# A helical minibinder against a response regulatory domain

The target was a response regulatory domain-containing protein from Pseudomonadota.

Target sequence: MTSATDPLASCRVLVVEDDYFLATDMRREFEASGPEVLGPVPRVEEALALIAATPRIDGAVLDVNLQEEMVYPVADALQARGVPFVFATGYEKTVIPDRYAGVKHCEKPLEAAQVAKALFA

Starting binder sequence: NFLFKIIIDEMEDFLRIIRRYLYMLIMYYEREERRGDREAAEIIEILKSQLEVVFFMEDYLEEQR

In silico complex, binder last:
Amino acid sequence: MTSATDPLASCRVLVVEDDYFLATDMRREFEASGPEVLGPVPRVEEALALIAATPRIDGAVLDVNLQEEMVYPVADALQARGVPFVFATGYEKTVIPDRYAGVKHCEKPLEAAQVAKALFA
Amino acid sequence: NFLFKIIIDEMEDFLRIIRRYLYMLIMYYEREERRGDREAAEIIEILKSQLEVVFFMEDYLEEQR
Repeated sequence: MTSATDPLASCRVLVVEDDYFLATDMRREFEASGPEVLGPVPRVEEALALIAATPRIDGAVLDVNLQEEMVYPVADALQARGVPFVFATGYEKTVIPDRYAGVKHCEKPLEAAQVAKALFA
Repeated sequence: NFLFKIIIDEMEDFLRIIRRYLYMLIMYYEREERRGDREAAEIIEILKSQLEVVFFMEDYLEEQR
């Protein structure tokens, strides 16, 4: 069941985050607001596979602070499909390539309203 | 049973507050660890174990719906 006033209601949102506790927090926060979380997935390879396997993705949250790899191939795949996304950032400043200059950032810990505004406003 | 539903909702709201606070503390101590605080790693592990309990309790409450 979804709230008529929740902009994420009925949305399917991909989450890419390699830390189990942070990924679980993000999933719980989003699903309490109504959207379905795709994943969360911890690695670029898994995110790309999920994108390829999933016909409808309404938005995505990409953690720029993956330990072992850059999330940008996932961002490129989402742009190719026209899927809106945001970067999730921690306390530390992260330099983002210029090709993503129009992509909005959300500071962790994320709230569903913050993400909805960044994805769909 | 309206009272039961209200109690579950209130417990879930309280657990959400705790979960979000524990996550903020984990992020804070992870930053302190990167700055050289040698005790931060132990604190992070304690906070993570507390967060596991919150995850379990949230799952339990969802099953009661």

Every structure and binding outcome here came from prediction rather than measurement.

## Charged contacts along both helices

The first design combined E30D and E58L. On binder helix 1, E30 lay near the like charge of target D19; on helix 2, E58 rested against target R28 and formed a salt bridge with it. Given these substitutions, the variant was expected to bind far more weakly than the starting design, which remained the baseline. No reliable pose emerged. Leucine cannot pair with arginine's charge, and aspartate remains acidic, so the design probably surrendered an attraction while keeping a repulsion.

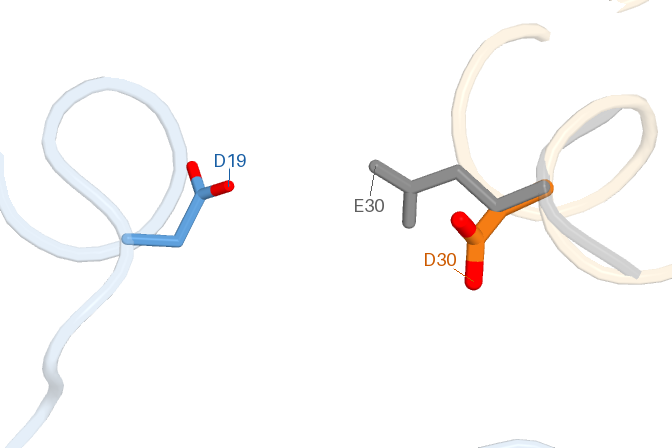
E30D near target D19, with the variant laid onto the earlier pose, the old side chain gray, the new one orange and the target blue. In every panel, a dashed line is a polar contact in that particular model; the description keeps to bonds found in a majority of the models.

The next design carried R20A and Y23Q. Binder R20 formed salt bridges with target D25 and E29 and a hydrogen bond to the L110 backbone, while binder Y23 lay against target L22 and P109. This variant was predicted to bind much more weakly than the baseline. Its placement was uncertain, plausibly because it lost both a charged anchor and an aromatic packing surface.

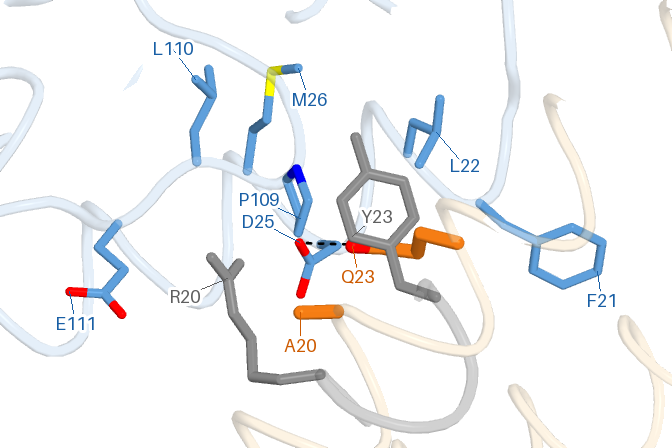
R20A and Y23Q beside target L22, D25, P109 and L110.

## Around the target helix bearing F21 and D25

E52M and F55W altered helix 2, where E52 touched target F21 and F55 contacted target Y20, F21, T24 and R28. Against the baseline, predicted binding was stronger, and both substitutions were carried forward. M52 offered target F21 a nonpolar neighbor in place of a carboxylate. W55 gave up target Y20 but reached D25 and hydrogen-bonded to it, as a phenylalanine side chain could not. On helix 1, M24 and Y28 gained contacts with target Y91, and I26 with target L22, while R19 and R20 lost some of theirs. Either substitution could have supplied the benefit.

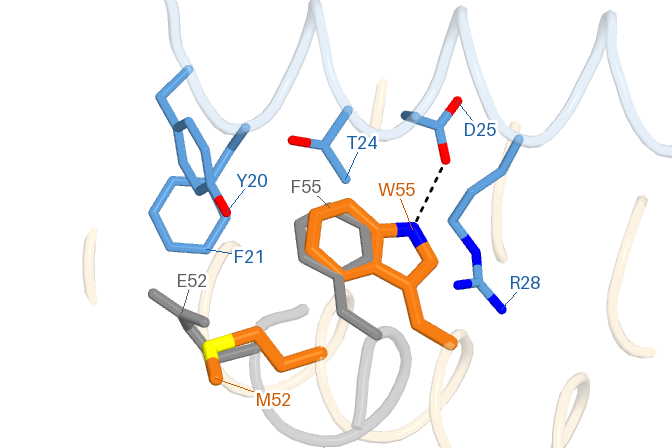
F55W and E52M with target Y20, F21, T24, D25 and R28.

E32K was then paired with W55L. Binder E32 had no lasting contact with the target, whereas W55 spanned target F21, T24, D25 and R28. Given this pair, the variant was expected to fall far short of the baseline. It could not be placed with confidence. Leucine removed the indole's bulk and hydrogen-bond donor, and lysine reversed a charge, but neither could be blamed alone.

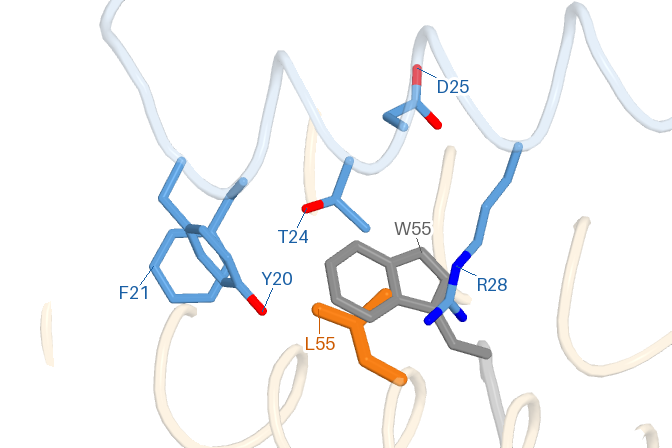
W55L beside target Y20, F21, T24, D25 and R28.

Another design joined R19M to E30D. Binder R19 lay against target D25 and formed salt bridges with D25 and E29; binder E30 still sat near target D19. The variant was predicted to show far weaker binding than the baseline. No dependable complex was modelled. Methionine retains much of arginine's length without its charge, so lost ion pairing was a likely cause, although E30D may have contributed.

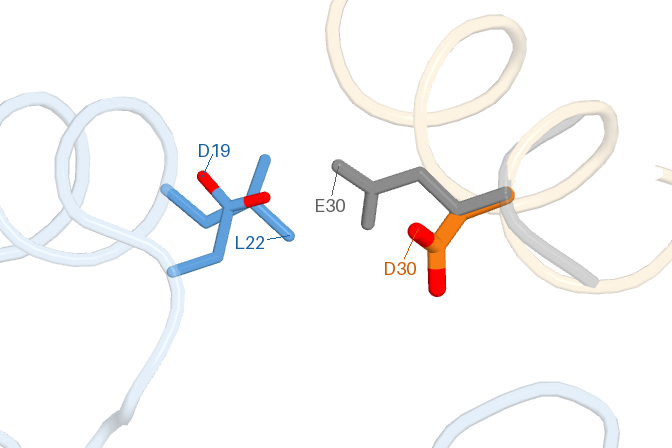
E30D near target D19 and L22, with the variant laid onto the earlier pose.

Y28M and W55H replaced binder Y28, which touched target Y91, and the tryptophan covering target F21, T24, D25 and R28. Compared with the baseline, computed binding was far weaker. The pose was unresolved. Histidine is smaller and more polar than tryptophan, and methionine lacks tyrosine's ring, so packing may have suffered on both helices.

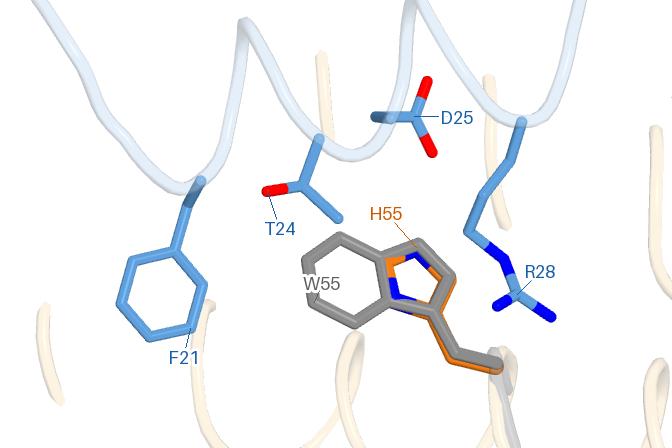
W55H with target F21, T24, D25 and R28, with the variant laid onto the earlier pose.

## The surface around target K108 and P109

Y23E and E30A came next. Binder Y23 now contacted target L22, D25, K108 and P109, and E30 remained close to target D19. Given these substitutions, binding was expected to fall far below the baseline's. No trustworthy pose was found. Glutamate at position 23 would put a negative charge among nonpolar groups and near target D25, which may have outweighed any relief from neutralizing position 30.

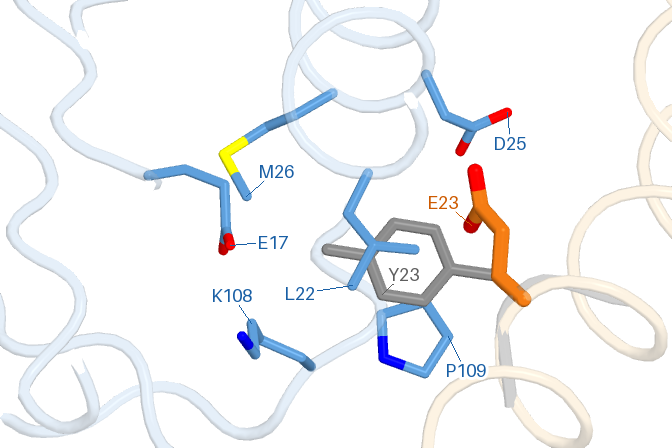
Y23E among target L22, D25, K108 and P109, with the variant laid onto the earlier pose.

M27L was combined with K48Q. Binder M27 rested on target Y91 and K108, while K48 touched target F21 and formed a salt bridge with D19. This variant was predicted to bind more strongly than the baseline, and it became the new one. L27 kept methionine's partners and added target G90; Q48 stayed against target F21 without the salt bridge. That ion pair thus appeared dispensable here. Branched leucine may have fitted better, though the two effects were not separated.

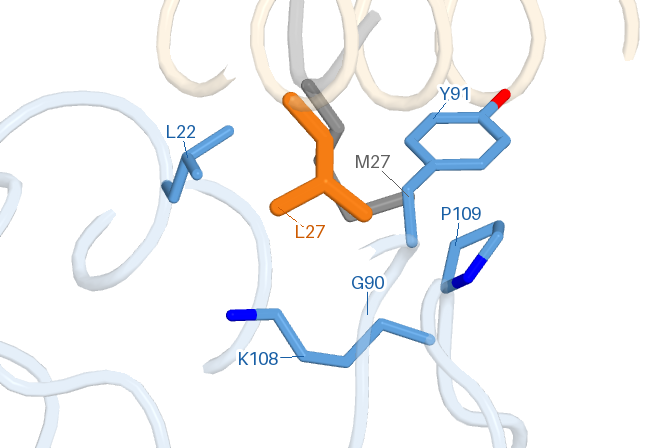
M27L among target L22, G90, Y91, K108 and P109.

Y23L was made alone, replacing the ring that lay against target L22, D25, K108 and P109. Against the baseline, predicted binding was stronger, and the leucine was kept. L23 touched target D25 and P109, and binder L27 also reached P109, while binder I26 lost target L22. The gain belonged to this substitution, and suggested that a compact nonpolar side chain let helix 1 settle more comfortably against the proline.

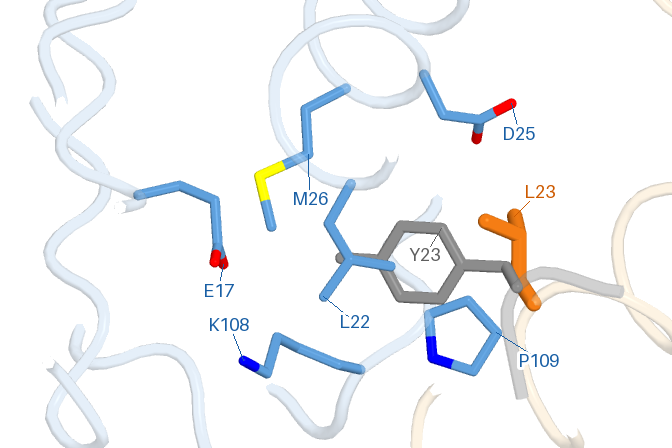
Y23L beside target L22, D25, K108 and P109.

## The aromatic contacts at target F21 and Y91

R31K and L51F changed one residue on each helix. Binder R31 lay along target Y91 and E92, and L51 touched target F21. Given the pair, the variant was expected to fall short of the baseline in binding. K31 retained only target Y91. F51 spread onto target T24 and D25, but binder W55 lost its contact with F21. The added ring may have competed with the tryptophan, and the shorter lysine may also have carried a cost.

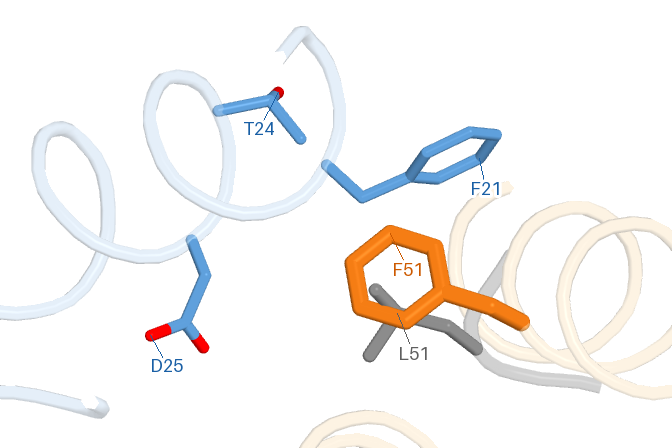
L51F with target F21, T24 and D25.

L27Y and Y28I altered neighbors on helix 1. L27 contacted target L22, Y91, K108 and P109, and Y28 leaned on target Y91. The variant was predicted to show weaker binding than the baseline. Y27 gained target G90 and a hydrogen bond to the Y91 backbone but left L22 and P109, and I28 made no persistent contact. Binder M24 also lost target P109, while R31 exchanged packing on Y91 for a salt bridge with E92. The new polar interactions apparently did not repay the lost packing.

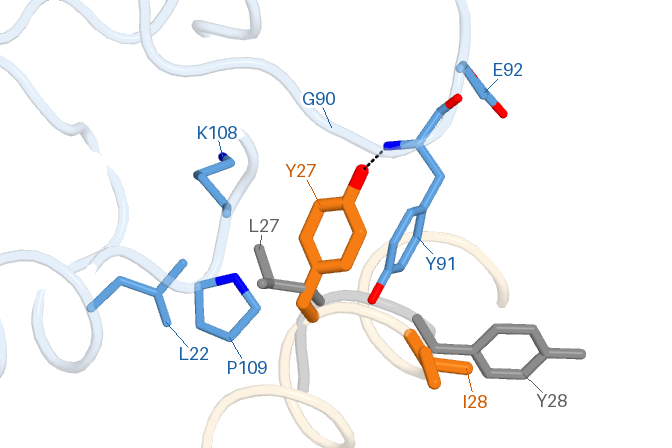
L27Y and Y28I near target L22, G90, Y91, K108 and P109.

## The salt bridge at target R28

D59E lengthened a binder side chain that formed a salt bridge with target R28. Relative to the baseline, modelled binding was far weaker. E59 kept the bridge, but contacts shifted along helix 1: R19 left its packing on target D25 and approached the like charge of R28, L27 lost target P109, and R16 and R20 gained salt bridges. The extra methylene may have displaced the binder, but these mixed changes did not explain so large a loss.

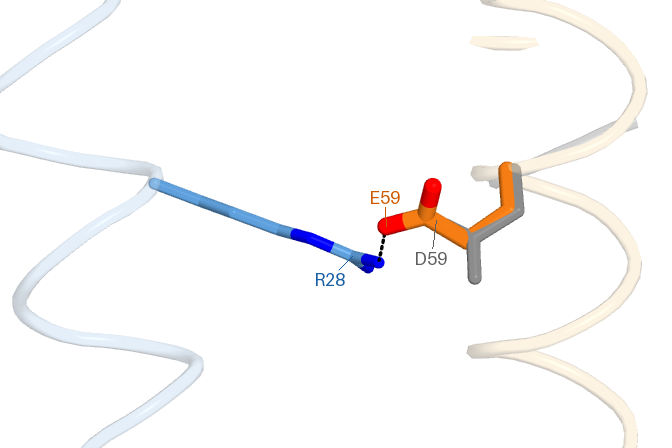
D59E beside target R28, with the old binder laid onto the new pose.

## Target P109 and the neighboring helix

L23K was paired with R34G. Binder L23 touched target D25 and P109, and R34 formed a salt bridge with target E92. Given these substitutions, the variant was expected to bind far less well than the baseline. Its position on the target remained uncertain. Lysine may have suited the proline surface poorly despite the nearby aspartate, while glycine removed a charge partner and could have loosened the helix.

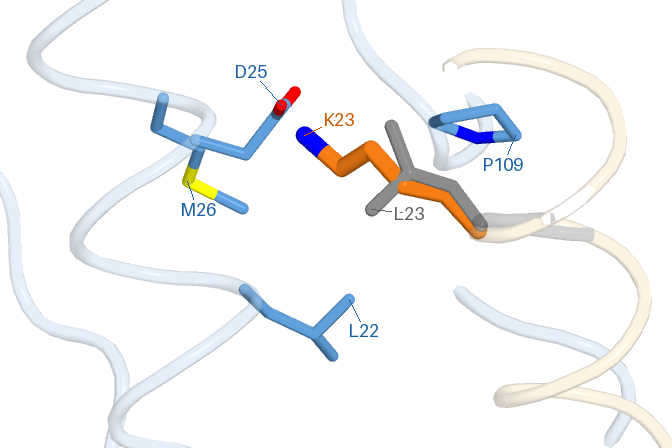
L23K near target L22, D25, M26 and P109, with the variant laid onto the earlier pose.

L23R, M24A and R31N were introduced together. Binder L23 and M24 shared target P109, L23 also met D25, and R31 lay against target Y91 and E92. The variant was predicted to show much weaker binding than the baseline. No convincing pose resulted. A charge at position 23 and shorter side chains at 24 and 31 probably stripped packing from helix 1, in unknown proportions.

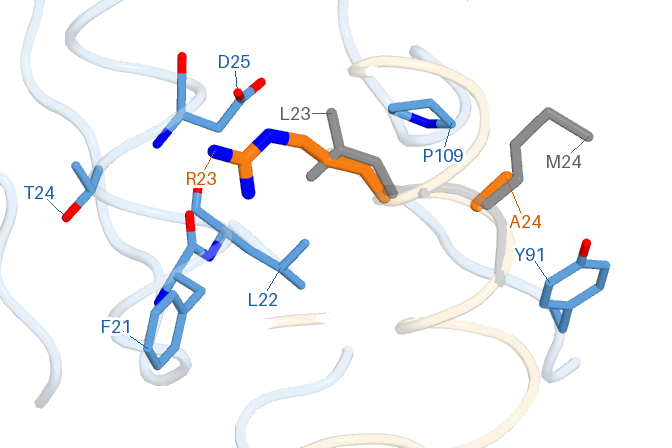
L23R and M24A near target L22, D25, Y91 and P109, with the variant laid onto the earlier pose.

Another design combined F2I, M24R and W55L. Binder F2 had no regular target partner, M24 touched target P109, and W55 covered target F21, T24, D25 and R28. Against the baseline, predicted binding was stronger, and all three substitutions were carried forward. I2 stayed out of the interface. R24 kept target P109 and added a salt bridge to E111, while L55 lay against target Y20, F21 and T24. Among other shifts, binder R20 gained a salt bridge with target D25.

Arginine plausibly suited position 24 because its aliphatic stem could rest on proline while its tip reached an acid, though no design isolated it. W55L had fared badly alongside E32K in an earlier design, so its surroundings or companions evidently mattered, and tryptophan was not essential.

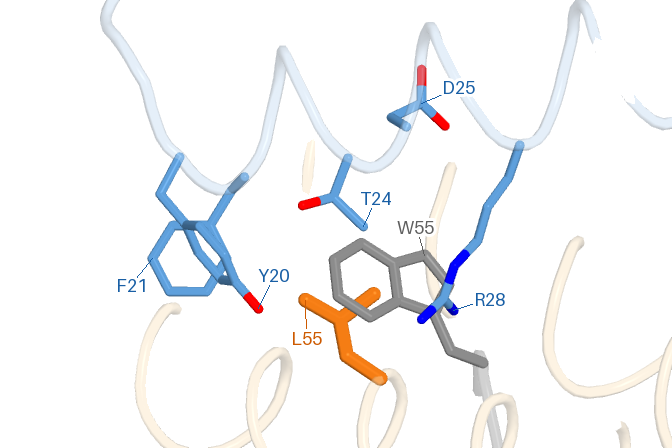
W55L among target Y20, F21, T24, D25 and R28.

## The flanks at target R28 and Y91

R19K was tried with Y28I. Binder R19 bridged target D25 and E29 while lying against the like-charged R28; binder Y28 only grazed target Y91. Given this pair, binding was expected to fall short of the baseline's. I28 packed against target Y91, but K19 paired only with D25, and binder R24 lost its bridge to E111. Lysine probably could not span neighboring acids as arginine's broad guanidinium had, although Y28I may have shared responsibility.

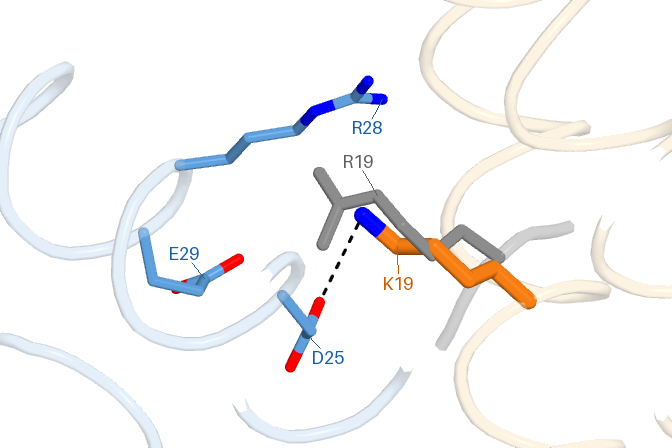
R19K with target D25, R28 and E29.

L27Y was combined with E58W. Binder L27 contacted target L22, Y91 and K108, and E58 packed and paired with target R28. This variant was predicted to bind far more weakly than the baseline. It yielded no reliable pose. Tyrosine may have crowded a site suited to leucine, while tryptophan added bulk and withdrew a negative charge from target R28.

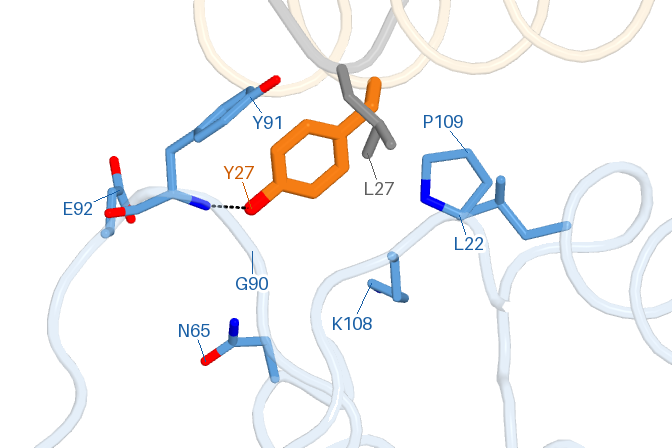
L27Y among target L22, G90, Y91, K108 and P109.

## The interface as a whole

The best design carried F2I, Y23L, M24R, M27L, K48Q, E52M and F55L relative to the start. It was predicted to bind far more strongly than the starting design, and its interface was modelled with confidence.

Final binder sequence: NILFKIIIDEMEDFLRIIRRYLLRLILYYEREERRGDREAAEIIEILQSQLMVVLFMEDYLEEQR

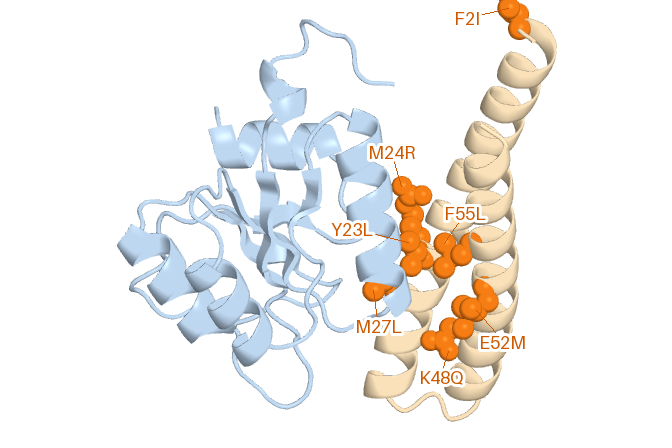
The whole final complex, with the target pale blue, the binder pale orange and the side chains that differ from the start as orange spheres.

The predictions favored compact nonpolar contacts bordered by complementary charges. On helix 1, leucines at 23 and 27 covered the target surface around L22, Y91, K108 and P109, with L23 the only gain established in isolation. On helix 2, L51, M52, L55 and neutral Q48 surrounded target F21. Binder arginines at 16, 19, 20 and 24 met the acidic stretch formed by target D25, E29 and E111, and those at 31 and 34 engaged the Y91 and E92 loop. Binder E58 and D59 paired with target R28.

The predictions disfavored lengthening D59 to glutamate, conservative as that looked. They also went against designs with polar or charged residues at binder position 23, tyrosine at 27, phenylalanine at 51, histidine at 55, nonpolar residues at 58, or replacements of Y28, E30 or the arginines at 19, 20, 31 and 34. Those warnings all came from combined substitutions, and so were less certain for any single position.